The target is a MoaD family protein from Eubacteriales, or possibly one domain of it, and belongs to a family of small sulfur carriers. Its binding site is a patch of strands and loops that runs toward the C-terminal tail, with hydrophobic side chains in the middle and charged ones to one side. Every structure here is a model, and every effect on binding is a computed prediction rather than a measurement.

Target sequence: MRNSRSWVCKMPRGGWLGMMGLNEGKDSMVTISVVFQGNYRLLTGQGRVEIQLPQGSSVNDLIAYLADRYGGDLRDQLIDPGTGKVWSLMALAVNGKILNSVEKFSLILKTGDEVLFLPPALGG

Starting minibinder: DPEDLAIRGYEFETDGQVLRFEILQIDAADIITSYLGANRMLNDVKDARKKKQILREFVAELIAFKKRNGRPATKAEKMRILRRVRRRVLAQ

Here is the predicted structure of the unmutated complex.
């Protein structure tokens, strides 16, 4: 047997061992579900989207991806053009846990994570 | 969409306290932003346990308001609710 960690083989459909890490061509990617509500839904035209990112990607990497993918008004909602950084008052939820300060955005995402983008809290 | 009607758990950590609540996904942005605004307005409340109680009851009343009225509370209605809950909790 060659180095078992470097090998990915196909398993019959429905086997839980195949779901545990023998995925063909996908062991370097994670799939994130992004939820858009309010103004975010209007800016993207979508209420929910599935995003694939490299394994090890953070919330910051997701924001950069979305800013690049959608551009325009969504980028301006996410990125302060004066600083080139995420708006300091950005808030979002990962699996229901609220991240309301940007220093928490180094959190590493994993497959199955759900990210809800929140409008600015000043309105509330 | 069926995901909009799913009930999801949310948690906040603030001032060393953790508050958890469950809301419909479609209501999450309104409720969470209202919570974050209220949290900042309560910075003068030094008792962390009372601040947590005010926030918990405030969120519960916003959820109940939408259930009764079929719409979210307005900003003015939210402020009235927050002032009443604050007064009640601080009088205990």
């Amino acid at each position: 047997m060659r180095n078992s960690r470097s090998w990915v083989c196909k398993m019959p459909r429905g086997g839980w061992l195949g779901m545990m890490g023998l995925n063909e061509g996908k062991d370097s990617m994670v799939t994130i579900s992004v939820v858009f509500q309010g103004n975010y839904r209007l800016l993207t035209g979508q209420g929910r989207v599935e995003i694939q990112l490299p394994q090890g990607s953070s919330v910051n990497d997701l924001i950069a991806y979305l800013a690049d993918r959608y551009g325009g008004d969504l980028r301006d909602q996410l990125i302060d053009p004066g600083t080139g950084k995420v708006w300091s008052l950005m808030a979002l939820a990962v699996n229901g846990k609220i991240l309301n300060s940007v220093e928490k955005f180094s959190l590493i995402l994993k497959t199955g994570d759900e990210v809800l983008f929140l409008p600015p809290a000043l309105g509330g | 969409d069926p995901e909009d009607l799913a009930i999801r758990g949310y948690e906040f950590e603030t001032d060393g306290q953790v508050l958890r609540f469950e809301i419909l996904q479609i209501d999450a942005a309104d409720i969470i932003t209202s919570y974050l605004g209220a949290n900042r307005m309560l910075n003068d409340v030094k008792d962390a346990r009372k601040k947590k109680q005010i926030l918990r009851e405030f969120v519960a009343e916003l959820i109940a308001f939408k259930k009764r009225n079929g719409r979210p509370a307005t900003k003015a209605e939210k402020m009235r609710i927050l002032r009443r809950v604050r007064r009640r909790v601080l009088a205990q």

The starting design laid its first strand along the target's G96 and I98, and its first helix across the target's Q37, L118 and P119. Each mutant was built from, and compared with, the best design so far, called the reference. All mutations are in the binder.

Once F12L was in the sequence, predicted affinity was about unchanged. On the first strand, leucine kept phenylalanine's contact with the target's I98 and also reached N100. The binder's F21 settled against that isoleucine too, while its E3 and D4 lost their target contacts. The aromatic ring appeared dispensable.

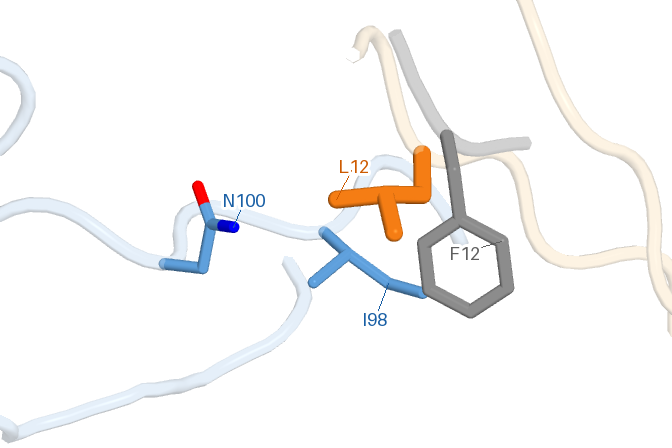
F12L beside the target's I98 and N100, with the old side chain in gray, the new one in orange and target residues in blue. Only one of the repeated predictions is pictured each time, with dashes for its possible hydrogen bonds; the description keeps to bonds found in a majority of the models.

D4E, A28M and I32S together were likely a large setback, leaving no reliable model of the complex. The binder's I32 had rested on the target's I98 and L118, a greasy surface ill suited to serine. But the mutant also lengthened a salt-bridging acid and enlarged a helix alanine, so the cause was uncertain.

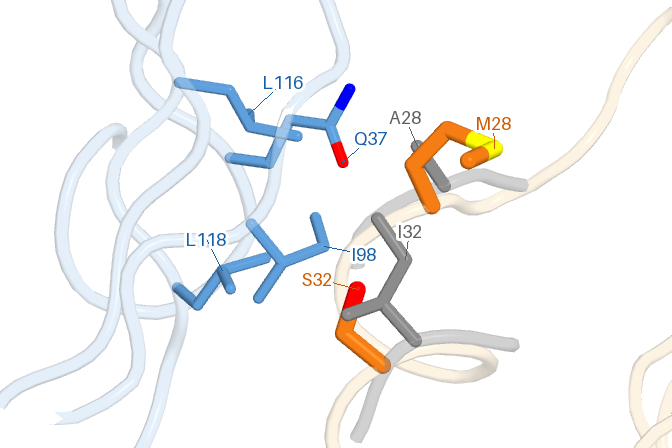
I32S and A28M laid onto the reference pose, near the target's Q37, I98, L116 and L118.

With A29F, the modelled association seemed to deteriorate. This helix alanine had touched the target's Q37 and P119. Phenylalanine kept both and added G38, Y40 and L118, so lost contacts were not the explanation. Perhaps the ring was too bulky for the helix to sit comfortably.

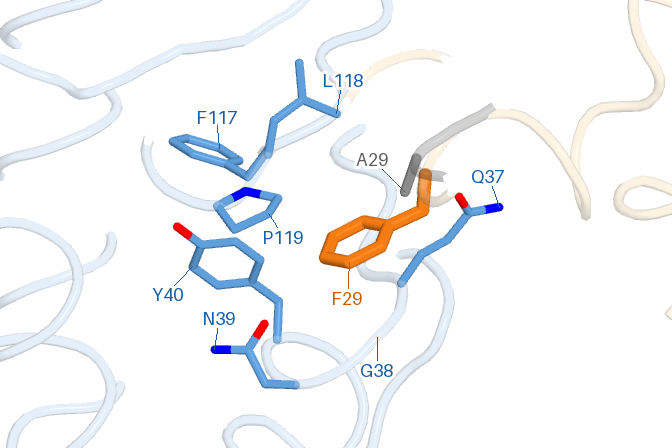
A29F among the target's Q37, G38, Y40, L118 and P119.

The combination of D4E, A29K and I32V was predicted to be very unfavorable for binding, and no convincing complex emerged. It put a long, charged side chain at binder position 29 and trimmed the one covering the target's I98 and L118. Either could have hurt, as could the longer acid.

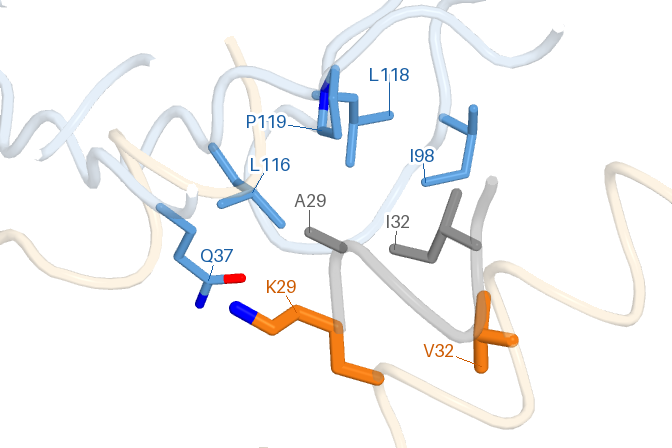
I32V and A29K overlaid on the reference pose, with the target's Q37, I98, L118 and P119.

Once E3D, Y10F and A29L were in place, computed affinity was lower. Phenylalanine kept tyrosine's contacts with the target's A93, G96 and L116, but the shortened loop acid let go of the target's R48. Leucine at 29 gained the target's L118 and lost Q37, hydrogen bond included. Those losses were plausible causes, though neither was isolated.

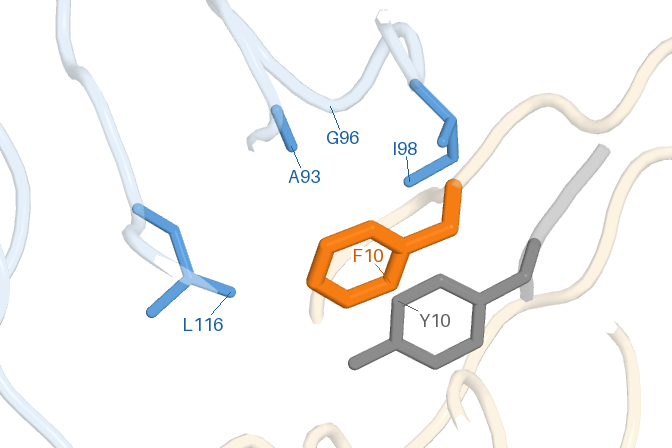
Y10F against the target's A93, G96, I98 and L116.

A48P was likely a wash. This position in the binder's second helix had no lasting target contact as either residue. The binder's L36 slipped off the target's N100, at no evident cost.

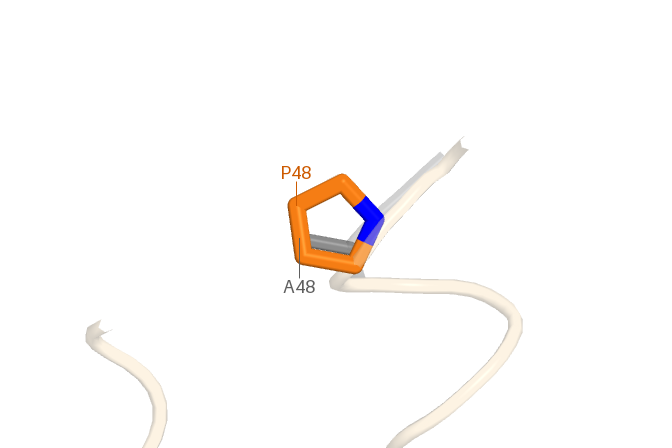
A48P, with no target residue near enough to draw.

With D4N, the predicted association seemed to hold. The neutral amide gave up the loop's salt bridge to the target's R41, suggesting that this ion pair contributed little, as is common when charges are exposed to water.

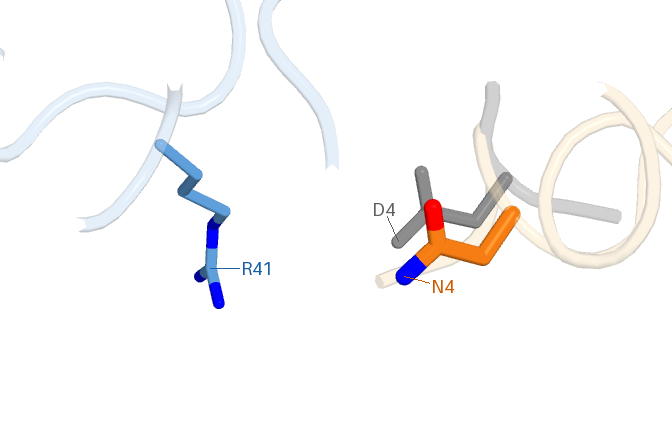
D4N and the target's R41.

Q25I was unfavorable for binding in the model. The backbone hydrogen bond from this helix position to the target's Q37 survived, so the contacts offered no clear reason. A branched, hydrophobic side chain may have suited the rather polar surroundings less well than glutamine.

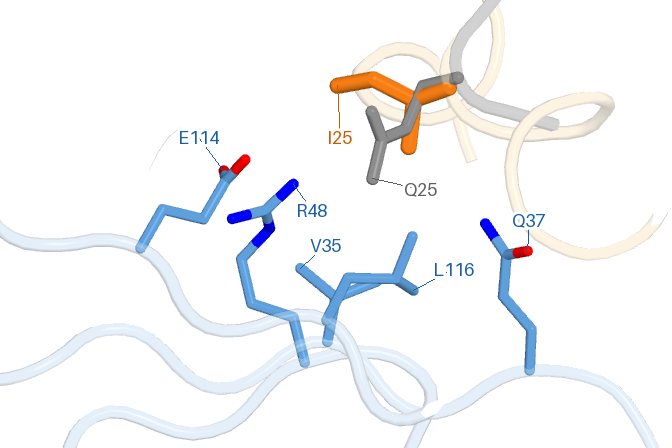
Q25I near the target's V35, Q37, R48, E114 and L116.

Once R40A was introduced, expected affinity stayed about the same. This arginine on the first helix had only grazed A121 and L122 in the target's tail, so alanine apparently had little to lose.

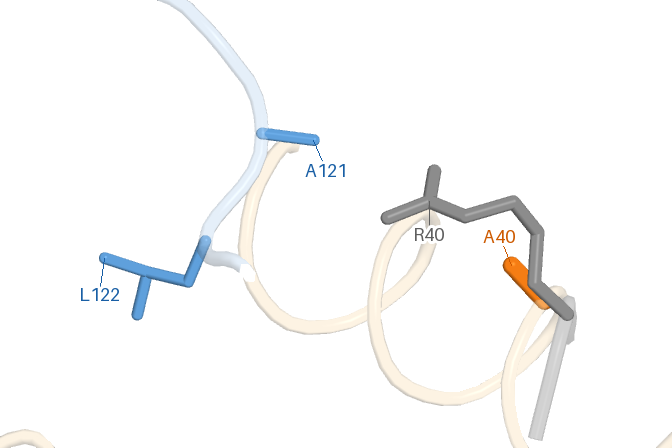
R40A beside the target's A121 and L122.

R8P, Y10F and I32F were likely a major setback, with no dependable bound arrangement. Proline removed the salt bridge to the target's E114 and put a residue with no backbone NH into the binder's first strand. Meanwhile, a ring at 32 may have crowded the target's I98 and L118. These effects could not be separated.

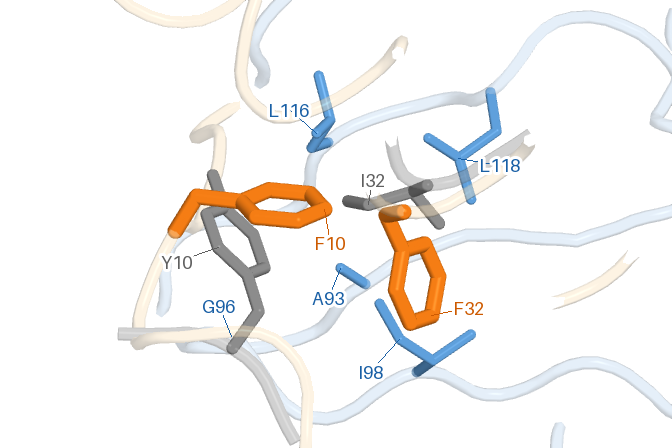
Y10F and I32F placed on the reference pose, with the target's A93, G96, I98, L116 and L118.

With R8N, Y10L and A29V, the predicted association seemed to deteriorate sharply, and the binder could not be placed reliably. The strand lost both a charge and the ring that had covered the target's A93, G96 and L116, while the helix gained bulk facing the target's P119. Any of these might have been responsible.

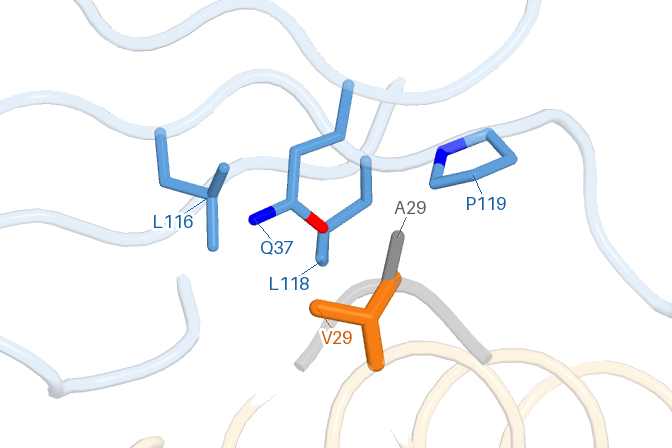
A29V near the target's Q37, L116, L118 and P119.

E11D, S34Y and L36Q were computed to be strongly unfavorable for binding, again without a trustworthy complex. The binder's E11 had paired backbone to backbone with the target's G96 and I98, and aspartate, a poorer strand former, may have disturbed that pairing. Glutamine also replaced a leucine that had touched the target's N100, and tyrosine enlarged a position with no stable target contact.

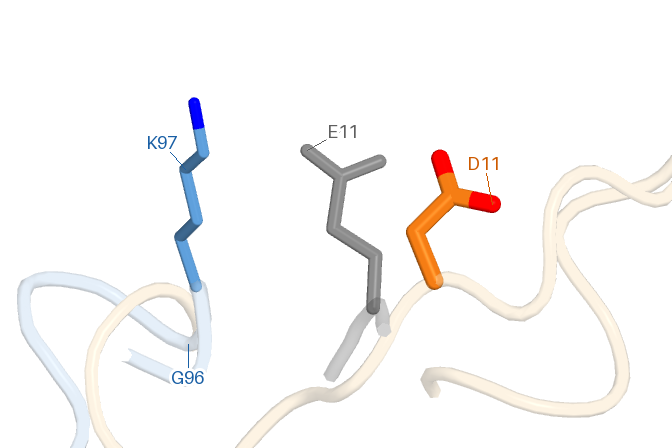
E11D superimposed on the reference pose, next to the target's G96 and K97.

Once R8S, I26V and A29K were in the sequence, predicted affinity was far lower and the binding mode uncertain. The binder's I26 had merely brushed the target's Q37. Losing the salt bridge to the target's E114 or forcing lysine into alanine's space looked more suspect, though neither was tested alone.

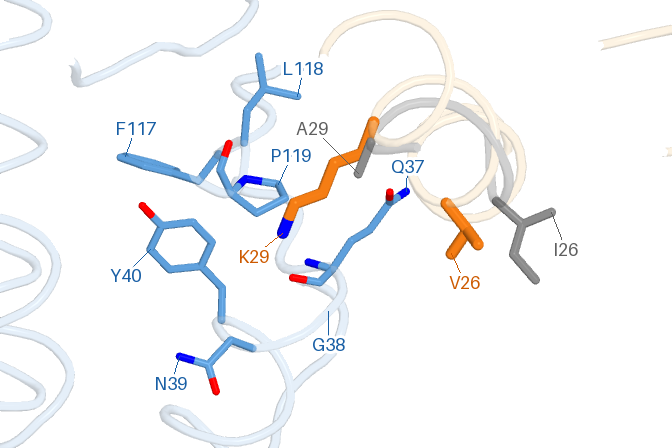
A29K and I26V laid onto the reference pose, near the target's Q37, Y40, L118 and P119.

G9R, F12L and D15G together were likely an improvement, and this mutant became the reference. As before, the binder's L12 touched the target's I98 and N100, and F21 joined it on the isoleucine. The binder's Y10 now reached I98 as well, and its Q25 hydrogen bonded to the target's E114, though its E3 lost contact. Since F12L alone had been neutral, the other mutations probably mattered, perhaps through the binder's own shape: arginine at 9 only skimmed the target's G96, and glycine at 15 sat in a loop with no lasting contact.

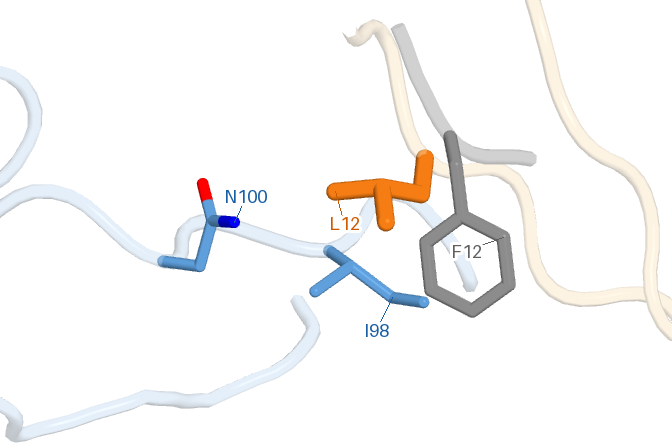
F12L in the triple mutant, with the target's I98 and N100.

With I26R added to this new reference, the modelled association seemed to weaken. Arginine, like isoleucine, hardly met the target's Q37, but the neighboring binder residue Q25 lost its hydrogen bond to the target's E114. That may have been a symptom of a shifted helix rather than the cause.

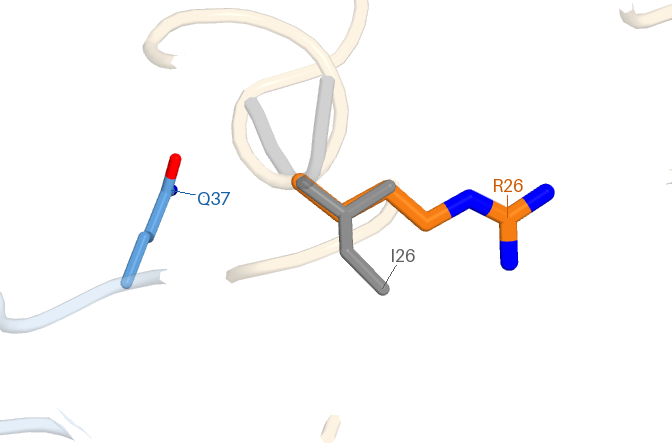
I26R next to the target's Q37.

Y35L was favorable for predicted binding and was carried forward into the reference. Tyrosine had made no consistent target contact, and leucine only brushed the target's I98. However, the binder's L36 now leaned on that isoleucine, and its E11 on the target's K97. The smaller side chain may have let the helix settle differently. The gain came despite the binder's Y10 leaving the target's I98, Q25 losing its bond to E114, and A29 no longer resting on Q37.

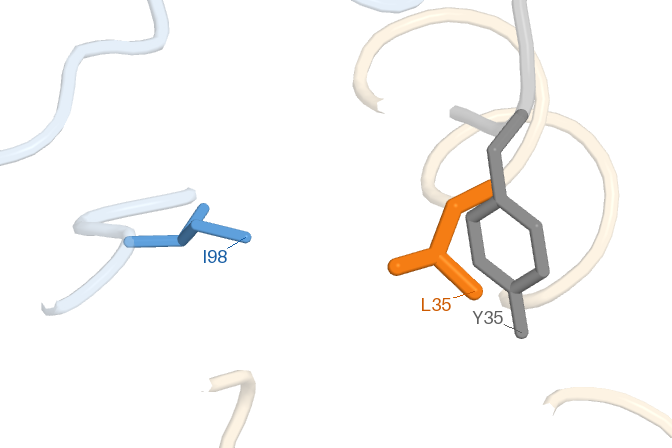
Y35L and the target's I98.

Once D1Q was in the sequence, computed affinity was essentially unchanged, and the reference stayed. The binder's N-terminal aspartate had formed a salt bridge with the target's R41, which glutamine gave up. As with D4N, one such ion pair seemed expendable.

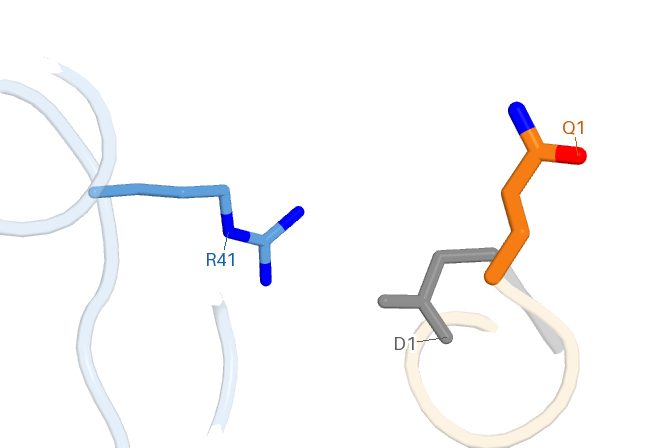
D1Q and the target's R41.

The best design overall carried G9R, F12L, D15G and Y35L. It was predicted to bind far better than the start, with a confidently modelled interface.

Final sequence: DPEDLAIRRYELETGGQVLRFEILQIDAADIITSLLGANRMLNDVKDARKKKQILREFVAELIAFKKRNGRPATKAEKMRILRRVRRRVLAQ

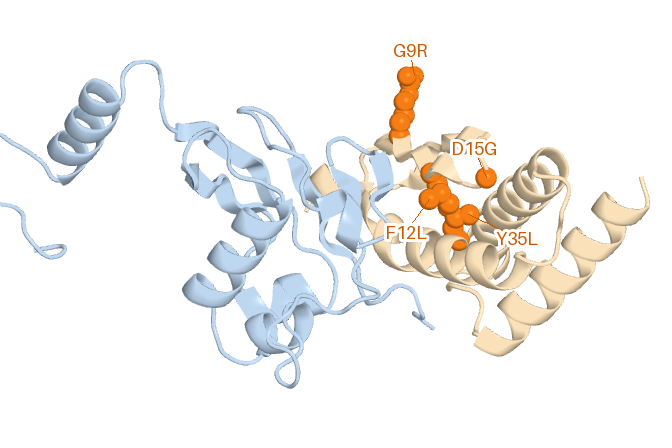
The final complex, with the target in pale blue, the binder in pale orange and the changed side chains as orange spheres.

For this target, the predictions favor a binder strand that pairs with the target's G96 and I98 through position 11, with an aromatic residue at 10 covering the target's A93 and L116. They also favor a hydrophobic cluster around the target's I98, supplied here by the binder's L12, F21, I32 and L36, with I32 also covering the target's L118. Along the helix, the preferred residues are glutamine at 25, isoleucine over arginine at 26, a small alanine at 29 facing the target's P119, and leucine over tyrosine at 35.

The models argue against bulk at binder position 29, even when it adds contacts. Replacing the binder's R8, Y10, E11 or I32 looks risky, although that evidence comes entirely from mutants with several changes. The binder's R40 and A48 appear more forgiving, and either of its salt bridges to the target's R41 can be given up individually at little predicted cost.